Researcher: The target is a YdhG-like domain-containing protein from Campylobacterota: MQFDKDMNSNQAELFLEVRDFIILQIEKQGLHVKEKFSENITSYFSEEYQSGFCYLITKDDYVHIGWFRGAKFYDKIDLLFGKGKTIRGQKVTILDEIQKEAISFYIKQTEILLIENDKIQKTKQLLKGK

The starting binder is a nanobody: QVQLVESGGGLVQAGDSLRLACAASGITGSIFIMGWFRQAPGKEREYIARILLGPGRTYYADSVKGRYTISRDNAKNTAYLQMNSLKPEDTANYYCAARTYSRLGNTVTVYDYWGQGTQVTVSS

The two are predicted to dock like this:
């Protein structure tokens, strides 16, 4: 599992700091966090929305946060990178107050998008059931 | 569960060297950091050095940088502290520490384990 590689990396301590902060911020929104381990990433999901916030992976000298819906964020802090259709990255070399504020903001933006998506899916299910 | 046993302490003269060892036993496969701390009489416990067991990267407190070297032997689950150019100020009880984790469902818990200590006394 990728998590075991992260714990054997130079960034294991920072990884745990970022992980704990992400879980704390999602729980502050009143959500129950599910952590999912895979061969390639460790991911953080809301049980309520059945949908993910982000994933973590260590790099040589930083922790990478992948925001699943990052392409739709209003990124006023300008910390996100990437060109994909949906996912944006955040590079964390130290978990300072700027990074903490950014993570909190992106979690709130994700929740807004999850609420809107949940409303759309419930409408589609009602139309199918008829 | 992890047990840590330190060895290699003793009485030496200023300028001498000592090598401490910390042997880990029990469920050791999840240990990812080992380190050394010390406590002189009447003082608070002081961080000395740590090593990330996977990559072998080391970190040192400024008070010992250049005089102490931490290393590991992963096959033996053992960390070593080489102490050179010892000073009377280095007199302390030296403790080994290890950090481990367990993964249970969607929860990861980190645990710290400590050895009982080994005394190092440096006379002038």
């Amino acid at each position: 599992m990728q998590f075991d590689k992260d714990m054997n990396s130079n960034q294991a301590e920072l990884f745990l700091e970022v992980r704990d902060f992400i879980i704390l911020q999602i729980e502050k929104q009143g959500l129950h966090v599910k952590e999912k381990f895979s061969e390639n990433i460790t991911s953080y999901f809301s049980e309520e929305y059945q949908s993910g916030f982000c994933y973590l992976i260590t790099k040589d000298d930083y922790v990478h946060i992948g925001w699943f819906r990052g392409a739709k964020f209003y990124d006023k802090i300008d910390l996100l990178f990437g060109k994909g259709k949906t996912i944006r990255g955040q590079k964390v070399t130290i978990l300072d107050e700027i990074q903490k504020e950014a993570i909190s903001f992106y979690i709130k933006q994700t929740e807004i998008l999850l609420i809107e998506n949940d409303k759309i899916q419930k409408t589609k299910q009602l139309l199918k059931g008829k | 569960q992890v047990q840590l046993v330190e060895s290699g302490g003793g009485l030496v003269q200023a300028g001498d060297s000592l090598r401490l060892a910390c042997a880990a036993s029990g469920i050791t496969g999840s240990i990812f950091i080992m380190g050394w701390f010390r406590q002189a009489p009447g003082k608070e416990r002081e961080y000395i050095a740590r090593i990330l067991l996977g990559p072998g990267r080391t970190y040192y407190a400024d008070s010992v940088k250049g005089r102490y070297t931490i290393s590991r032997d992963n096959a033996k689950n053992t960390a070593y502290l080489q102490m050179n150019s010892l000073k009377p100020e280095d007199t302390a009880n030296y403790y080994c520490a290890a950090r481990t984790y367990s993964r249970l469902g969607n929860t990861v818990t980190v645990y710290d384990y400590w050895g009982q200590g080994t005394q190092v006394t440096v006379s002038s």

How does it sit?

Modeller: All structures and binding changes here are computed predictions, not measurements. Numbering runs sequentially along each chain, without an antibody scheme.

In the binder's CDR1, F32 lies against target M7, A12 and L16, and I33 against E13. In CDR2, R50 forms a salt bridge with target E13, while L52, P55 and R57 gather around the target's loop residue N10. In CDR3, Y101 and R103 engage target D4, and V108 and V110 rest against the target around F3, L16 and F37.

Researcher: I'm tempted to drop G105Y with V108E. Would I miss a better binder?

Modeller: No, predicted binding declines. Binder V108 rested against target F3, R19 and F37, but glutamate finds no lasting contact, perhaps because its charge suits those aromatic rings poorly. Y105 only grazes target R19, D20 and L24. The pose shifts, losing contacts that include binder Y101's hydrogen bond to D4. Either change could be responsible.

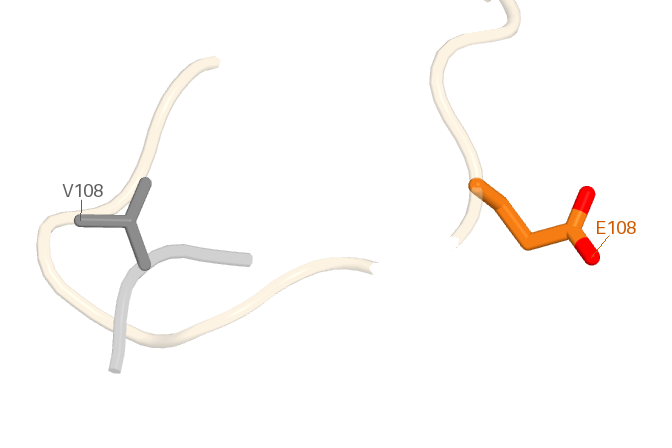
V108E, with the old binder laid onto the new pose, the old side chain gray and the new orange; target residues, otherwise blue, are too distant to draw. Dashes in these pictures mark polar contacts in a single prediction; the description keeps to bonds found in a majority of the models.

Researcher: How does P55N with N106Y compare with the baseline?

Modeller: It falls far short in predicted affinity. Binder P55 lay against target S9 and N10, and N106 against K34. The variant cannot be placed reliably, so its contacts offer no explanation.

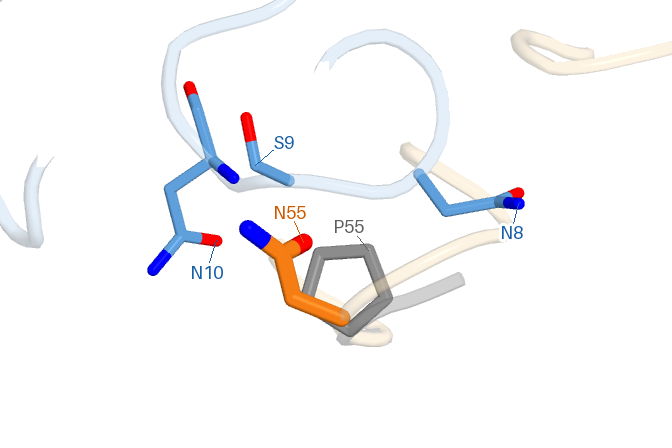
P55N laid onto the earlier pose, beside target N8, S9 and N10.

Researcher: Does F32Y with N106T damage binding?

Modeller: It does, severely, in the prediction, and no dependable pose emerges. Tyrosine adds a hydroxyl where binder F32 met nonpolar target M7, A12 and L16. Burying it may be costly, though N106T could also contribute.

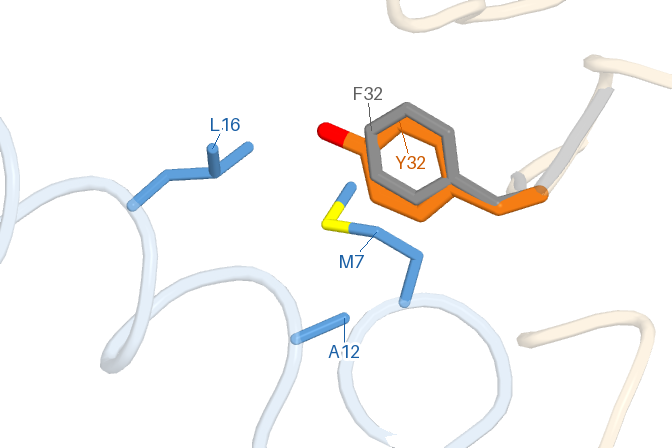
F32Y laid onto the earlier pose, beside target M7, A12 and L16.

Researcher: Would dropping G54S with Y101P mean missing a better binder?

Modeller: No, expected binding falls sharply and the placement is uncertain. Binder Y101 covered target F3 and M7 and hydrogen-bonded to D4. Proline has neither aromatic ring nor hydroxyl, and constrains the backbone. Serine also adds bulk near target N8, so the cause is unresolved.

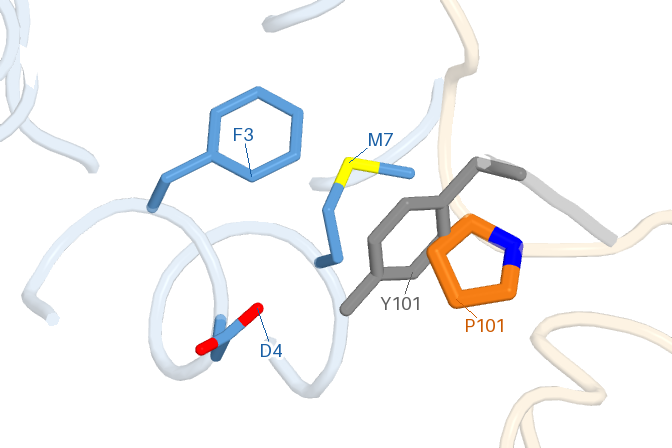
Y101P laid onto the earlier pose, beside target F3, D4 and M7.

Researcher: How does P55G with L104I measure up?

Modeller: It is predicted to outperform the baseline, and both changes carry forward. G55 only brushes the target loop that proline leaned on, but the backbones of binder G56 and R57 gain hydrogen bonds to target N10. Binder R103 also reaches target M1, while N106 loosens from K34. Glycine may let CDR2 settle closer, though this step cannot separate it from L104I, where neither side chain keeps a target contact.

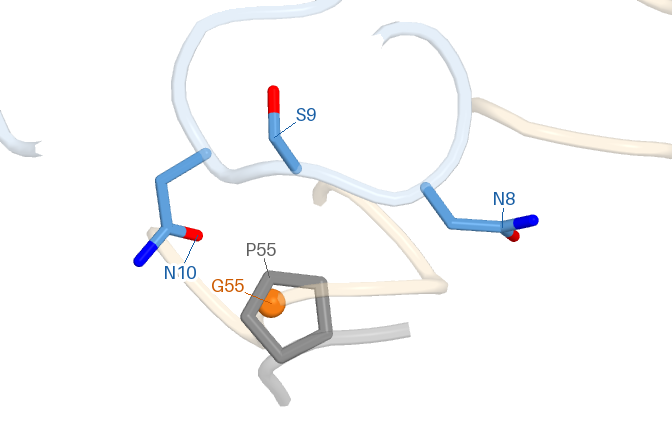
P55G beside target N8, S9 and N10.

Researcher: Assess whether F32G damages binding.

Modeller: It does; modelled binding suffers greatly, with no trustworthy pose. Glycine removes the ring that covered target M7 and L16. As the only change, it suggests that this hydrophobic cover matters, although added loop flexibility may also hurt.

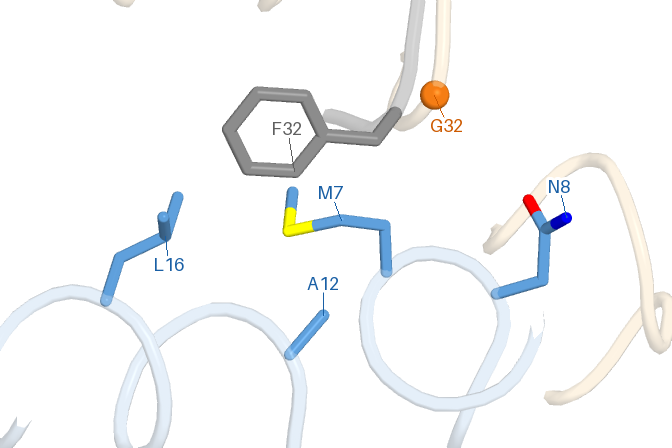
F32G beside target M7, N8, A12 and L16.

Researcher: Would I lose anything by skipping G54N?

Modeller: No, predicted binding is far weaker, and the pose is unresolved. Binder G54 only skimmed target N8. There may be no room for a side chain, or the turn may need backbone angles that favor glycine.

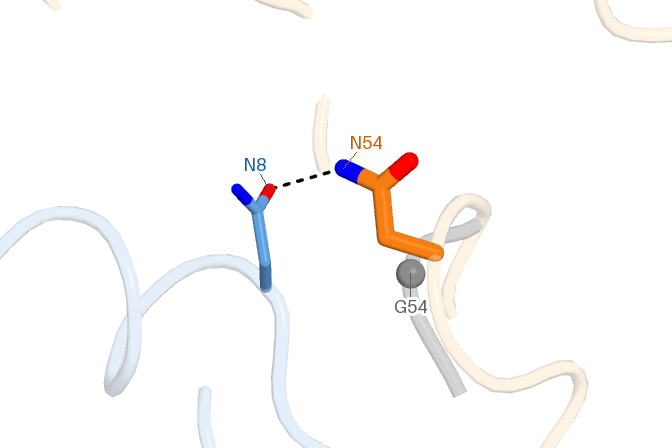
G54N beside target N8.

Researcher: Where does I33P with Y101F stand against the baseline?

Modeller: Far below it in computed affinity, with no reliable placement. Phenylalanine keeps the ring but lacks the hydroxyl for bonding to target D4. Proline replaces the isoleucine against target E13 and may distort CDR1. Either could explain the loss.

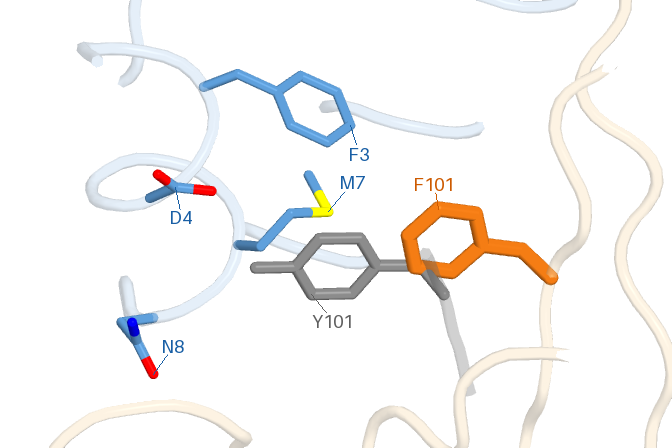
Y101F beside target F3, D4, M7 and N8.

Researcher: Is R103Q with N106H harmful?

Modeller: Yes, predicted binding suffers badly, and the pose becomes uncertain. Binder R103 lay along target M1, F3 and F37 and formed a salt bridge with D4, while N106 grazed E35 and F37. Glutamine is shorter and neutral, so it may lose both packing and charge pairing, but histidine's share is unknown.

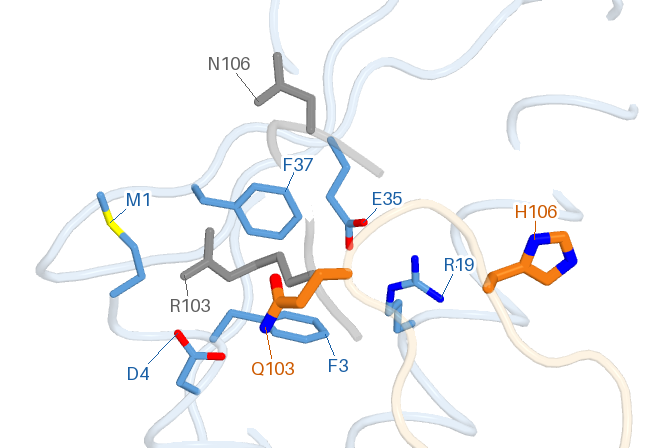
R103Q and N106H laid onto the earlier pose, beside target M1, F3, D4, R19, E35 and F37.

Researcher: I'm inclined to leave out Y111T. Would I miss an improvement?

Modeller: Yes, keep it; it is predicted to bind better and joins the baseline. Neither residue at this CDR3 position stays in touch with the target, so the contacts don't explain the gain.

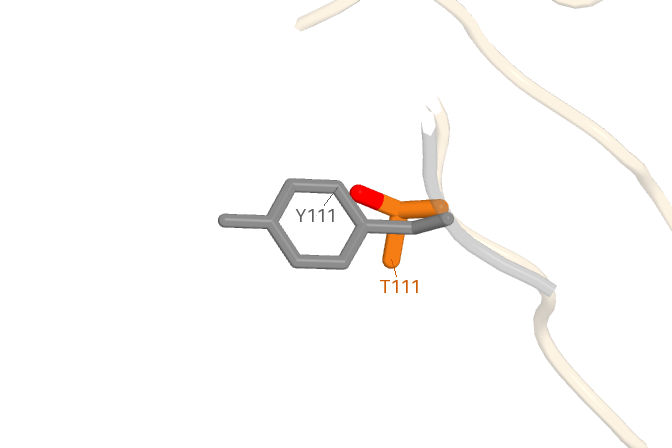
Y111T, with no target residue near enough to draw.

Researcher: How does R50N with Y101I compare?

Modeller: It falls far short in modelled affinity. Binder N50 scarcely reaches target E13, losing arginine's salt bridge. I101 meets target F3, M7 and L16 but loses the hydrogen bond to D4, and binder V110 leaves L16. Both acidic target residues lose a polar partner, which plausibly hurts.

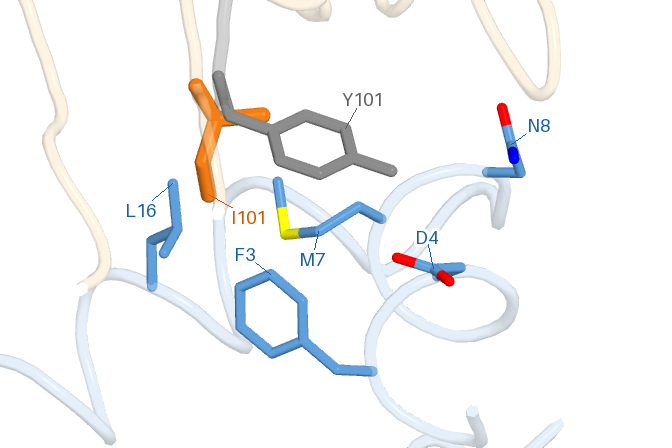
Y101I beside target F3, D4, M7, N8 and L16.

Researcher: Does L52I with N106S weaken binding?

Modeller: It doesn't; predicted binding is about the same, and the baseline stays. Binder L52 touched target N10 and E13, whereas isoleucine keeps only N10. S106 remains at the fringe, near target E35 and F37. These conservative changes appear tolerated together.

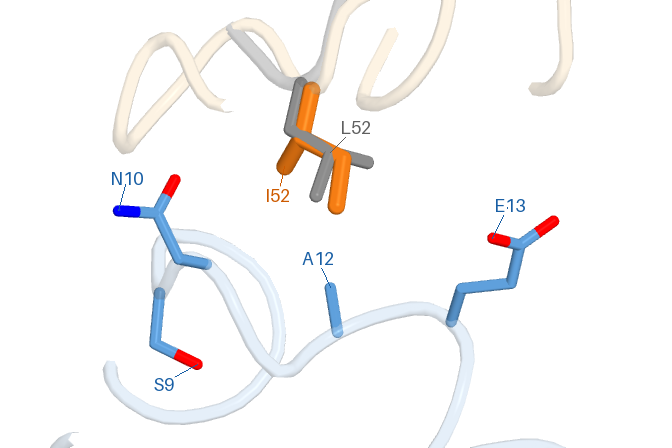
L52I beside target S9, N10, A12 and E13.

Researcher: If I drop G55T with R57K, do I miss a better binder?

Modeller: Yes, expected binding improves, and both changes carry forward. Where glycine made glancing contact, binder T55 sits against target S9 and N10 and hydrogen-bonds to N10. K57 stays against N10, without the backbone hydrogen bond R57 made. A small polar side chain seems to suit this polar loop, but the gain belongs to the pair.

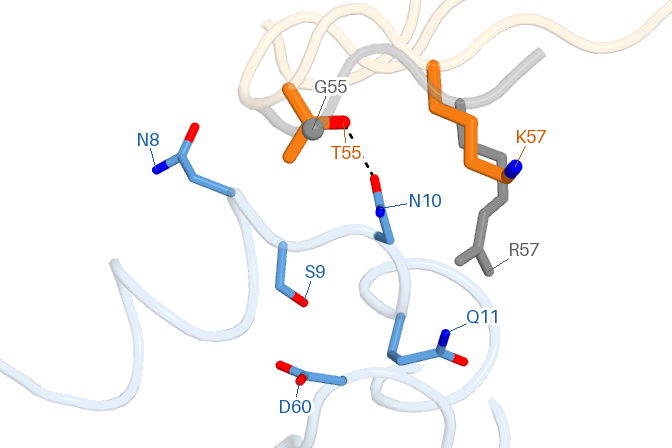
G55T and R57K beside target N8, S9, N10, Q11 and D60.

Researcher: How does R103M fare against the baseline?

Modeller: It matches it closely in predicted affinity and is not adopted. Methionine keeps contact with target F3 and F37 while giving up M1 and the D4 salt bridge. That suggests a long side chain against those rings can suffice without a charge.

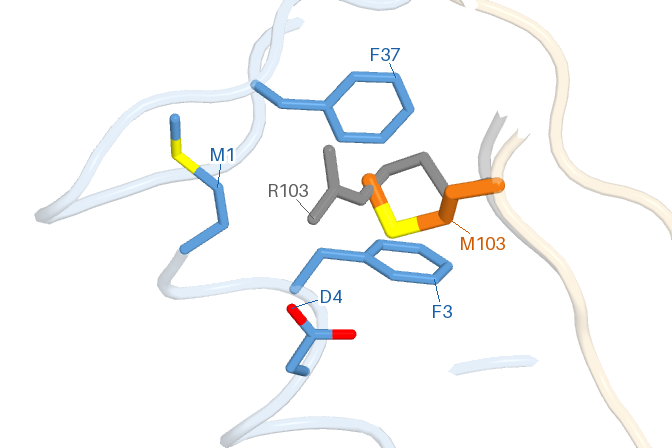
R103M beside target M1, F3, D4 and F37.

Researcher: Assess whether L52N hurts binding.

Modeller: It does; computed binding drops steeply. Binder L52's packing against target N10 gives way to a hydrogen bond with the backbone of target S9. Since isoleucine was tolerated, nonpolar bulk seems worth more here than that bond.

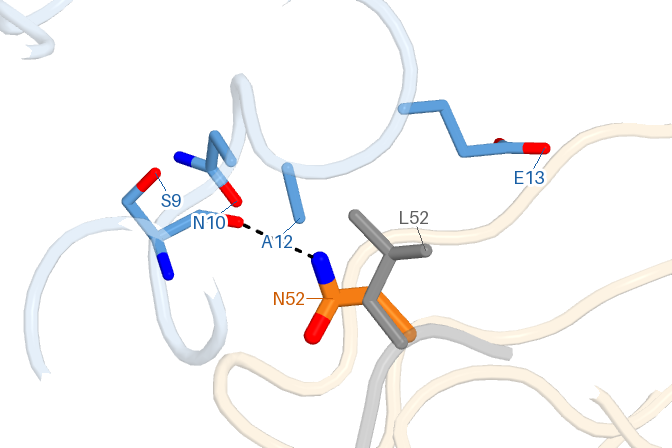
L52N beside target S9, N10, A12 and E13.

Researcher: Would discarding T55Y with N106F cost me a better binder?

Modeller: No, predicted binding declines. Binder Y55 still lies against target S9 and N10 but loses threonine's hydrogen bond, while F106 makes fuller contact with target K34 than asparagine did. The lost bond may matter, though neither change is isolated.

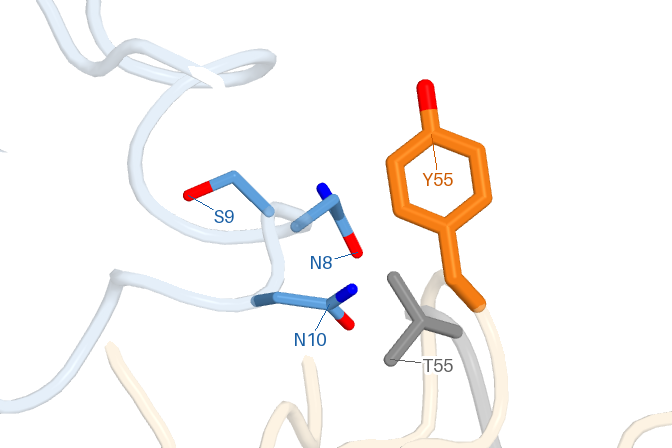
T55Y beside target N8, S9 and N10.

Researcher: Which design comes out best overall?

Modeller: The one carrying P55T, reached by way of glycine, with R57K, L104I and Y111T. It is predicted to bind far better than the start, with a confidently modelled interface: QVQLVESGGGLVQAGDSLRLACAASGITGSIFIMGWFRQAPGKEREYIARILLGTGKTYYADSVKGRYTISRDNAKNTAYLQMNSLKPEDTANYYCAARTYSRIGNTVTVTDYWGQGTQVTVSS

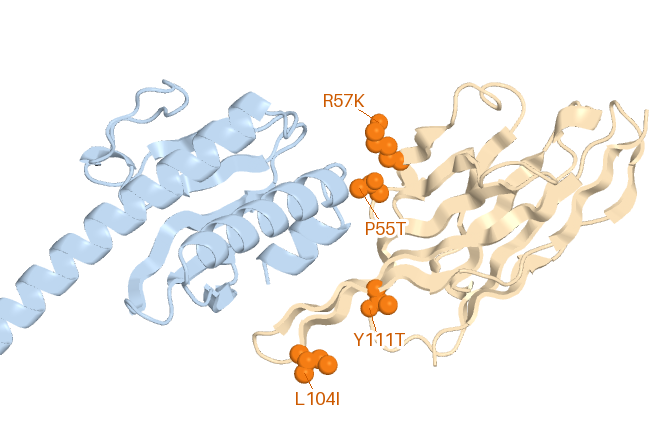
The final complex, with the target pale blue, the binder pale orange and side chains that differ from the start as orange spheres.

Researcher: What does this target want from a binder?

Modeller: The predictions favor hydrophobic cover over target F3, M7, L16 and F37, supplied by binder F32, Y101, V108 and V110, with a long arginine or methionine at 103. They also favor keeping binder R50 paired with target E13 and Y101 with D4, though the evidence for those positions and V108 comes from paired changes.

Around target S9 and N10, they favor a binder with leucine or isoleucine at 52, glycine at 54, and threonine at 55 alongside lysine at 57. Threonine at 111 helps for reasons the contacts don't reveal.

They argue against removing the ring at 32 or placing asparagine at 52 or 54 and, less certainly, against proline at 33 or 101, glutamate at 108 and aromatic residues at 106.